Designing a nanobody against an FGGY carbohydrate kinase

How can a binder grip a surface made largely of polar side chains and loop backbone, where water competes for every hydrogen bond? This site on the FGGY carbohydrate kinase from Richelia intracellularis poses that problem, with a short acidic helix, its flanking loops and a few hydrophobic residues. All structures and effects on binding described here come from computation, not measurement.

Target sequence: MRGVVIDENKCIVKKIQYHWEITEAREYVVWQKYLSRLLMEIPLEFRLNIHAIAINGTSSTVLTCDAYGQPVQAPMMYNDACPVEILSELRKNVPFNHIVFNTTSSLAKLIWMSKLSYFSNAKYFLHQADWLGFILHRKLGITDYHNALKLGYDVENFQYPNWLEDYSIHINLPQVVAPGTPIA

Starting nanobody sequence: QVQLQESGGGLVQAGGSLRLSCAKSGRTSRTYRMGWFRQAPGKEREFVAAISRSGRKANYADSVKGRFTILRDKGMNTAYLQMNSLEPEDTAVYYCAATQNLSYYPEDFDFWGQGTQVTVSS

This is the structural model for those sequences.
């Protein structure tokens, strides 16, 4: 996990970096722990003068959480592949040549996770960046266009596509905003 | 901007049938997933049925499966709830609602009608 502090002249005034073992990167509690440590390593004078914070996560790293933002299923990392059988589920409704037709897309992971234990406790489907943002601003159900594309979001019509509903998955899909939109 | 108007409520005897209609109006290019909720006196608003924007998938609460059918017209501006084999416990105010979300939770529906009373006498 890396952080940079940038002044009003777009100059980097502080860099902070933590190296993770690959197995640690799978633990959402580790994400939260290092985010907090990274913020606390920023000198107090800079922290008191923060104008904005932007968060990146890995594309197609996803999780489910309850109404309070507590994860209810193990996260699926960006490089985790669903079992190949997911391709037949995707073929039911996904249009020909769609970018989400693969075993690692956020949509493949959503369908797969909907079949696993504890999905009935899930209220929100989130990308890693969306959940880390929630840790800071306490708002759930918001994502950007880049993450939502991996769910099949239709950027031409600014909505989730009709065929997504035909999977009959009961979950809150996040509201899609432009990258860099202020949340808090 | 989206307006929902229910019609077709009323008094019906147990075992009878009733059809509710919900007309969507307003100037929008968007289509919405439409659903029905109900609220009995002293109870929380509960999910009844929802139909996809395509009209190909419908979901029902367990309490109404096999008795109620949700439909929508080809113009995608009207949803219907056909209620058969009505029971006294179906007595409630029925609300039409619309969303672009996948959820069945009331808080995830963006637009609501005023409600229509359905009373099932024994």
């Amino acid at each position: 996990m890396r952080g940079v502090v940038i002044d009003e002249n777009k100059c980097i005034v502080k860099k902070i970096q933590y190296h993770w073992e690959i197995t640690e990167a799978r633990e959402y509690v580790v994400w939260q722990k290092y985010l907090s440590r990274l913020l606390m390593e920023i000198p107090l004078e800079f922290r008191l003068n923060i104008h904005a914070i932007a968060i990146n996560g890995t594309s197609s790293t996803v999780l489910t959480c309850d109404a309070y933002g507590q994860p209810v299923q193990a996260p699926m990392m960006y490089n985790d592949a669903c079992p190949v059988e997911i391709l037949s589920e995707l073929r039911k409704n996904v249009p020909f040549n769609h970018i989400v037709f693969n075993t690692t897309s956020s949509l493949a992971k959503l369908i797969w996770m909907s079949k696993l234990s504890y999905f009935s406790n899930a209220k929100y489907f989130l990308h890693q960046a969306d959940w880390l943002g929630f840790i800071l601003h306490r708002k759930l159900g918001i994502t950007d266009y880049h993450n939502a594309l991996k769910l099949g979001y239709d950027v031409e019509n600014f909505q989730y596509p009709n065929w997504l509903e035909d999977y009959s998955i009961h979950i809150n899909l996040p509201q899609v905003v432009a990258p860099g939109t202020p949340i808090a | 901007q989206v307006q929902l108007q229910e019609s077709g409520g009323g008094l019906v005897q147990a075992g009878g049938s009733l059809r509710l209609s919900c007309a969507k109006s307003g100037r929008t290019s968007r289509t919405y997933r439409m659903g029905w909720f109900r609220q009995a006196p002293g109870k929380e608003r509960e999910f009844v049925a929802a139909i996809s924007r395509s009209g190909r998938k419908a979901n029902y609460a367990d309490s109404v499966k096999g008795r109620f059918t949700i439909l929508r017209d080809k113009g995608m501006n009207t949803a219907y709830l056909q209620m058969n084999s009505l029971e006294p416990e179906d007595t409630a105010v029925y609300y039409c609602a619309a969303t672009q979300n996948l959820s069945y939770y009331p808080e995830d529906f963006d637009f609501w009608g005023q409600g229509t009373q359905v009373t099932v006498s024994s």

Numbering is sequential along each chain and follows no antibody scheme. Edits are always in the nanobody, and each variant is built from and compared with the running best, initially the starting design.

1. What does R53S do, given that Arg53 in CDR2 forms a salt bridge with the target's Glu165 and hydrogen bonds to its Gln159, Asn162 and the backbone of Tyr160 and Pro161? The edit is predicted to strengthen binding and is carried forward. Ser53 keeps only hydrogen bonds to Glu165, through both side chain and backbone. A small polar group apparently suffices here, although the contacts do not explain the gain.

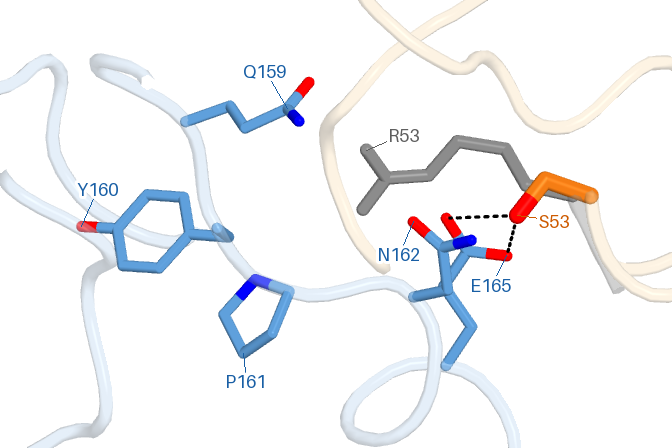
R53S beside target residues Gln159 to Asn162 and Glu165, with the old side chain gray, the new one orange and the target's residues blue. Throughout, dashed lines are the polar contacts of just the one model drawn; the text counts only contacts that most of the models share.

2. In CDR3, Tyr104 rests against the target's His170 and hydrogen bonds to it through its own backbone, so how does Y104N fare? It is expected to enhance affinity and joins the running best. Asn104 still touches His170, while the backbone bond to that residue now comes from the binder's Leu102. The binder's Tyr105 leaves His170, and its Ser53 meets the target's Asn162. A smaller side chain may let the loop settle more comfortably.

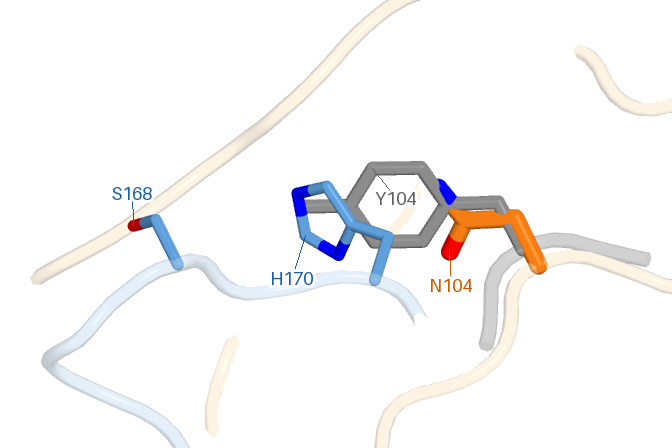
Y104N with the target's Ser168 and His170.

3. What happens when N104K puts a long, positive side chain where Asn104 meets the target's His170? The variant is predicted to weaken binding, so Asn104 stays. Lys104 finds no lasting partner. The binder's Arg30 gains a hydrogen bond to the target's Gln159, but contacts with its Asn162, Leu164 and Asp166 are lost. Lysine is probably too flexible, or too costly to take out of water, to sit against the histidine.

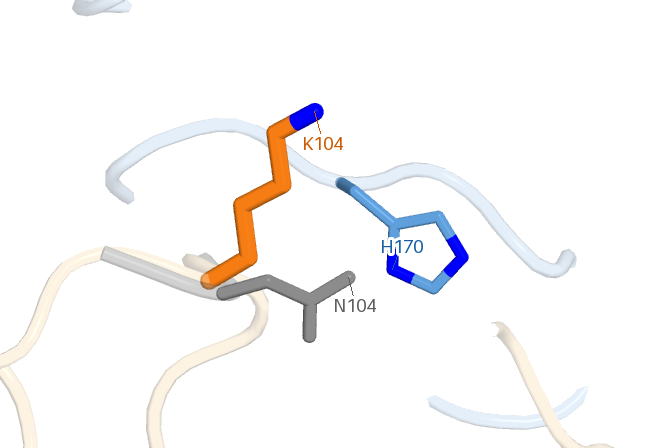
N104K with the target's His170.

4. Tyr105 in CDR3 lies against the target's Lys123, so what follows from Y105R? The edit is predicted to be neutral and is not kept. Arg105 also lies against Lys123, while the binder's Ser52 and Leu102 lose contact with the target's Asp166 and Leu164, respectively. Since a like charge is tolerated, this contact may depend mostly on side-chain surface.

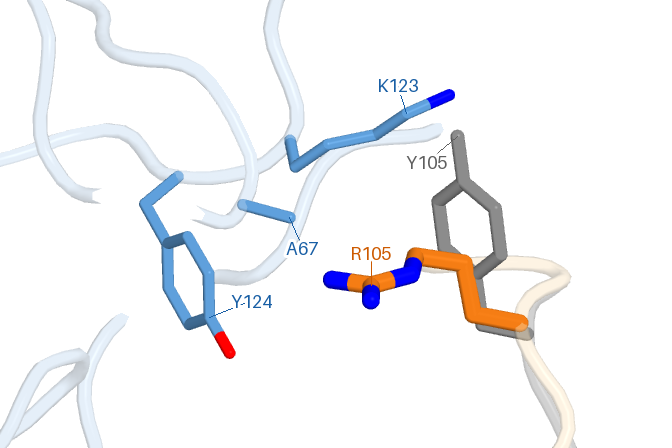
Y105R with the target's Ala67, Lys123 and Tyr124.

5. Arg30 in CDR1 grazes the target's Gln159, Ser103 pairs backbone to backbone with its Ile171, and Asp108 hydrogen bonds to its Asn172. What is the combined effect of R30P, S103D and D108Y? The variant is expected to hurt badly and is dropped. No reliable bound arrangement emerges. Proline could constrain CDR1, and new charge or bulk could upset CDR3, but no single edit can be blamed.

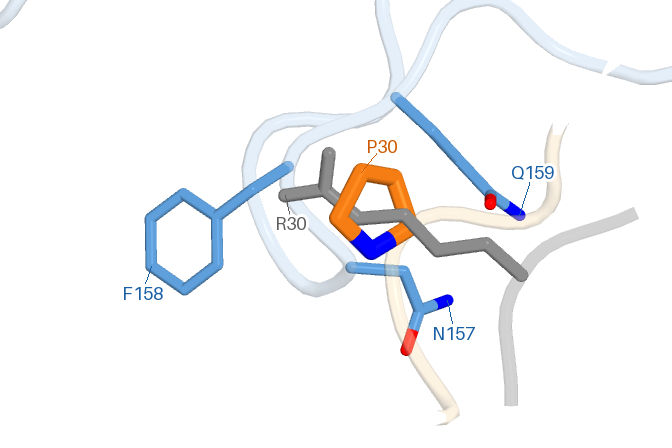
R30P with the target's Asn157, Phe158 and Gln159.

6. What comes of making T31S, S53R and Y105W together, when Thr31 hydrogen bonds to the target's Asn162, Ser53 touches Asn162 and bonds to Glu165, and Tyr105 leans on Lys123? The combination is predicted to boost binding and becomes the running best. Ser31 has no regular partner, Trp105 stays against Lys123, and Arg53 recovers its salt bridge to Glu165 and its bonds to Gln159, Tyr160 and Pro161. The binder's Arg30 and Arg33 gain hydrogen bonds to the target's Asn157 backbone and His170, respectively, while its Ser52 and Ser54 lose theirs to Asp166. Arginine may suit position 53 better in these new surroundings, but the credit cannot be divided among the edits.

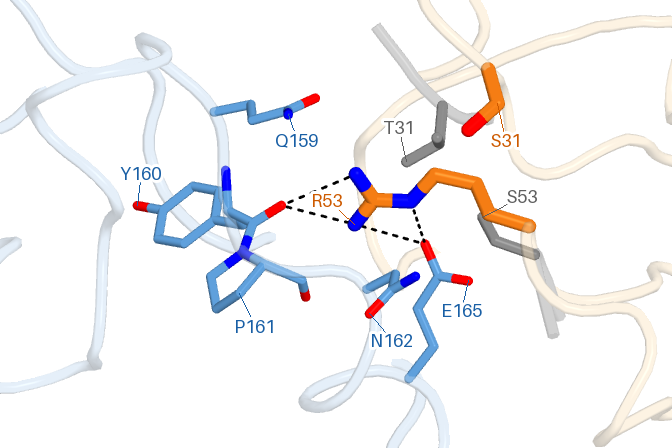
S53R and T31S with the target's Gln159 to Asn162 and Glu165.

7. Asp108 in CDR3 touches and hydrogen bonds to the target's Asn172, so what does reversing its charge with D108R do? It is predicted to be strongly deleterious, and the running best stands. The modelled complex is too uncertain to supply contacts. A long, positive side chain may be hard to accommodate here, with the target's Lys123 in the same region.

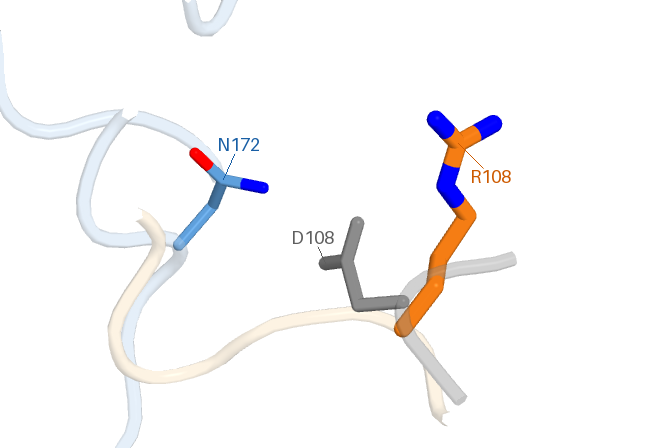
D108R, laid onto the earlier design's pose, with the target's Asn172.

8. How does S103H affect a position where serine pairs its backbone with the target's Ile171 and nestles against Asn172? Affinity is expected to fall sharply, and the edit is discarded. The variant has no dependable docked position. Backbone pairing requires the chains to come close, and an imidazole ring probably needs more room than that allows.

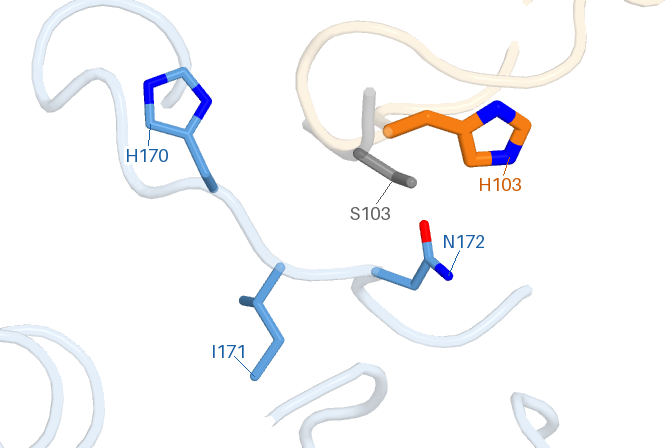
S103H with the target's His170, Ile171 and Asn172.

9. Lys57 touches the target's Asp166, Asn101 hydrogen bonds to the backbone of its Leu173, and Asp108 bonds to its Asn172. What do K57R, N101Y and D108Y do together? They are predicted to diminish binding greatly, and none is kept. The placement of the nanobody becomes uncertain. The new aromatic rings might crowd the target loop around Asn172, though the separate effects are unknown.

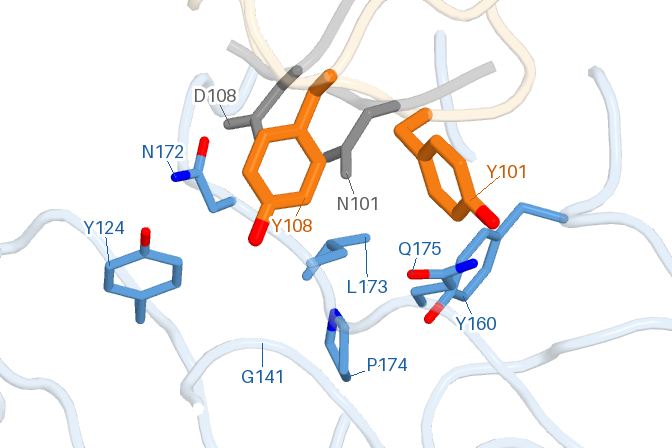
N101Y and D108Y with target residues including Tyr124, Asn172, Leu173 and Gln175.

10. What if D108M replaces the aspartate that hydrogen bonds to the target's Asn172 with an uncharged, flexible side chain? Predicted binding is essentially unchanged, so Asp108 remains. Met108 lies against Asn172 and the target's Tyr124, while the binder's Ser103 gains a hydrogen bond to Asn172 and its Asn101 rests on Leu173. These contacts may offset the lost bond, and a negative charge appears unnecessary here.

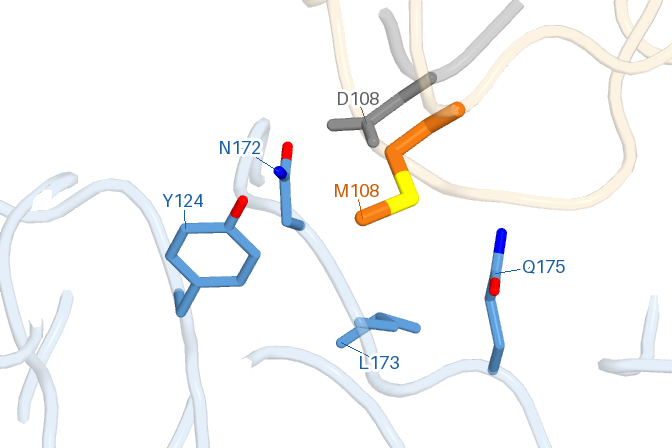
D108M with the target's Tyr124, Asn172, Leu173 and Gln175.

11. Arg30 now hydrogen bonds to the target's Gln159 and the backbone of Asn157 and Phe158, so how does R30H compare? The effect is predicted to be neutral, and Arg30 is retained. His30 keeps only the bond to Gln159. The backbone bonds may add little, perhaps because water can replace them at this end of the site.

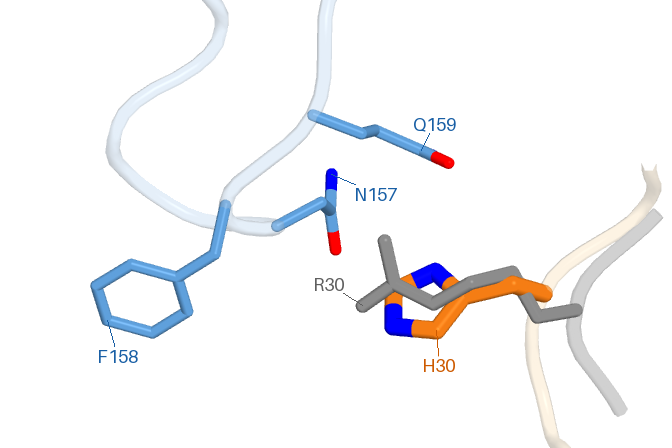
R30H with the target's Asn157, Phe158 and Gln159.

12. Leu102 in CDR3 sits among the target's Leu164, Glu165 and Leu173, with its backbone bonded to His170. What does L102Y do? It is expected to reduce affinity substantially and is set aside. Tyr102 keeps those contacts and reaches the target's Tyr160, but the binder's Arg30, Arg33 and Gln100 lose contacts with Asn157, Glu165 and Gln159, respectively. The larger ring probably fits this hollow only by displacing the neighboring loops.

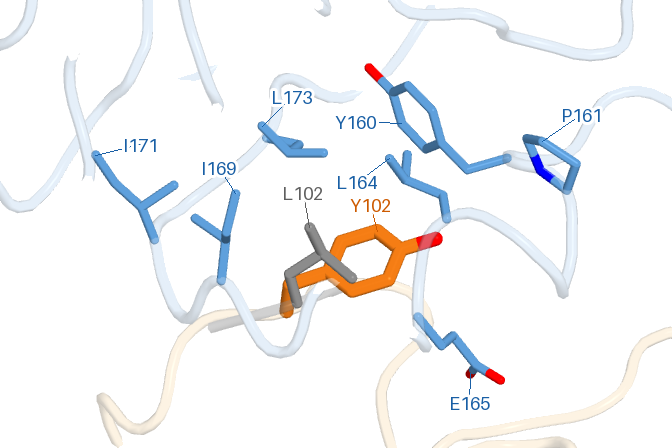
L102Y with target residues including Tyr160, Leu164, Glu165 and Leu173.

13. Arg33 lies along the target's Glu165 and hydrogen bonds to His170, so what results from R33K, which keeps the positive charge? The edit is predicted to weaken binding markedly, and Arg33 stays. Lys33 only brushes those two residues, and the bonds from the binder's Arg30 to Asn157 and Gln100 to Gln159 disappear. The reach and flat guanidinium group of arginine seem to matter beyond its charge.

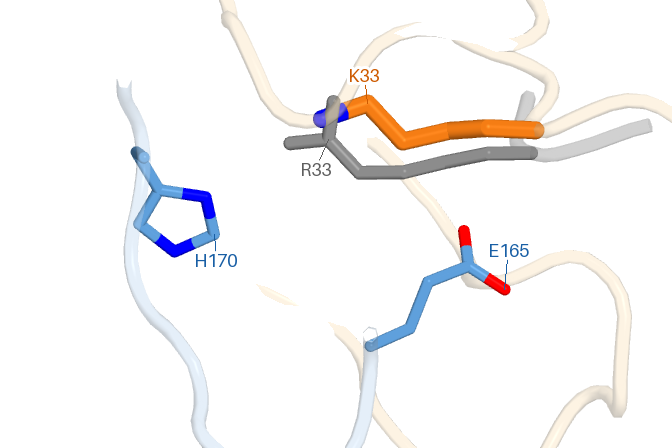
R33K with the target's Glu165 and His170.

14. How does the polar edit L102Q fare where leucine meets the target's Leu164, Glu165 and Leu173? A large loss of binding is predicted, and the variant is not adopted. Gln102 holds on to Leu173 and the backbone bond to His170 but leaves Leu164 and Glu165. The binder's Arg30, Arg33 and Gln100 lose the same contacts as with tyrosine. Together, the two variants suggest that this hollow needs a nonpolar side chain of about leucine's size.

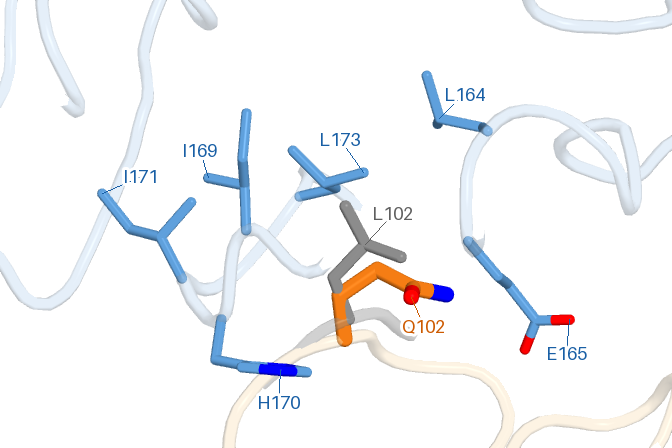
L102Q with target residues including Leu164, Glu165, His170 and Leu173.

15. Arg33 contacts the target's Glu165 and His170, Lys57 its Asp166, and Trp105 its Lys123. What follows from R33M, K57N and W105Y together? The set is expected to hurt considerably and is left behind. No trustworthy complex is obtained. Removing two positive charges beside the acidic helix is a plausible cause, but the edits' contributions cannot be separated.

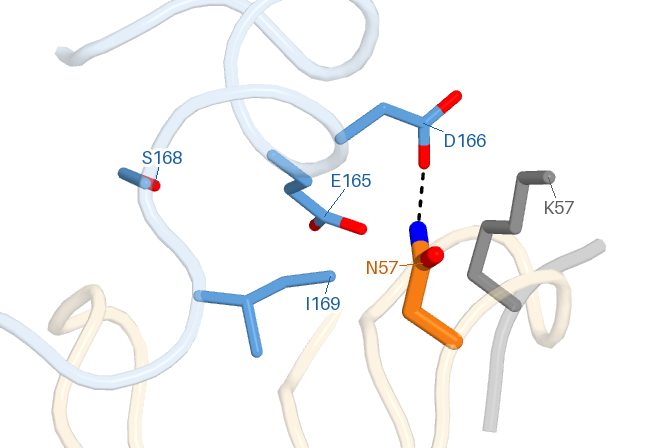
K57N with the target's Glu165, Asp166, Ser168 and Ile169.

16. What does the nonpolar edit R53L do where arginine pairs with the target's Glu165 and hydrogen bonds to Gln159, Tyr160 and Pro161? It is predicted to be highly deleterious, so Arg53 is kept. The nanobody has no well-defined position on the target. Serine and arginine can both offer Glu165 a side-chain hydrogen bond, whereas leucine would probably cover the carboxylate without giving it a partner.

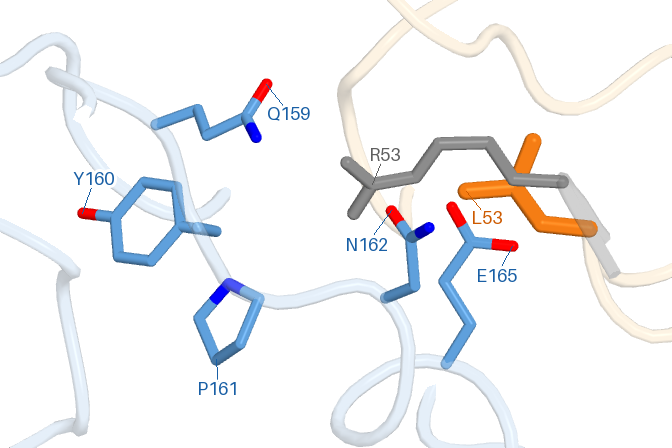
R53L with the target's Gln159 to Asn162 and Glu165.

17. Ser54 in CDR2 makes only glancing contact with the target's Asp166, so what is the effect of S54Y? The edit is expected to reduce affinity and is not carried forward. Tyr54 lies against the target's Asn162, to which the binder's Arg56 gains a hydrogen bond. These added contacts do not explain the loss, though a large ring may be awkward on this polar helix.

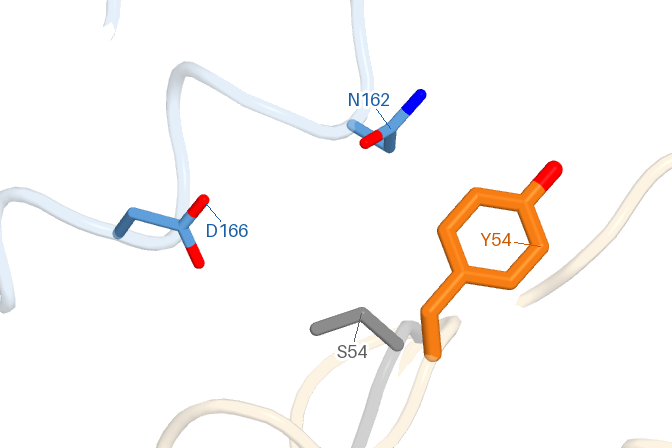
S54Y with the target's Asn162 and Asp166.

The best design overall is variant 6, which differs from the start by T31S, Y104N and Y105W, position 53 having returned to arginine. It is predicted to bind far more strongly than the starting design, although its modelled interface is only moderately certain.

Final nanobody sequence: QVQLQESGGGLVQAGGSLRLSCAKSGRTSRSYRMGWFRQAPGKEREFVAAISRSGRKANYADSVKGRFTILRDKGMNTAYLQMNSLEPEDTAVYYCAATQNLSNWPEDFDFWGQGTQVTVSS

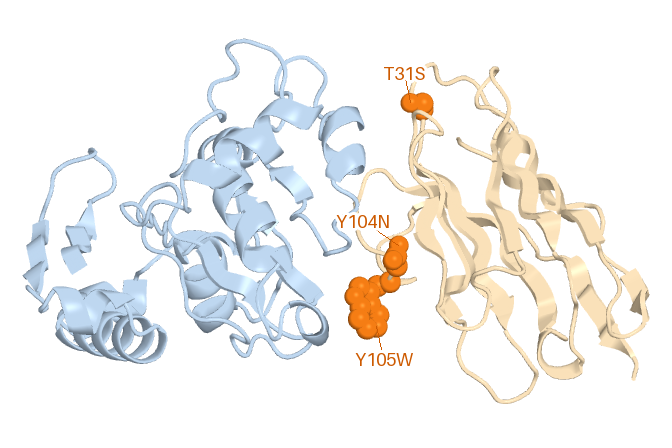
The whole final complex, with the target pale blue, the binder pale orange and the side chains that differ from the start as orange spheres.

What, then, does this target want from a binder? The predictions favor a CDR3 that lies close along the target loop from His170 to Leu173, with leucine at 102 against the target's Leu164 and Leu173, a small serine at 103 to allow backbone pairing with Ile171, and a compact, neutral asparagine at 104. At the target's Glu165, they favor arginine at binder position 33 and a hydrogen-bonding side chain at 53, arginine in the best design. That design also sets its Arg56 and Lys57 against the target's Asp166, and its Trp105 and Glu107 against Lys123, though none of these was tested alone in that setting.

Binder positions 30, 105 and 108 appear more forgiving, accepting histidine, arginine and methionine, respectively, with no predicted gain. The predictions argue against tyrosine or glutamine at 102, histidine at 103, lysine at 33 or 104, leucine at 53, tyrosine at 54 and arginine at 108. On this surface they favor side chains that fit the local shape and chemistry over those that simply add contacts.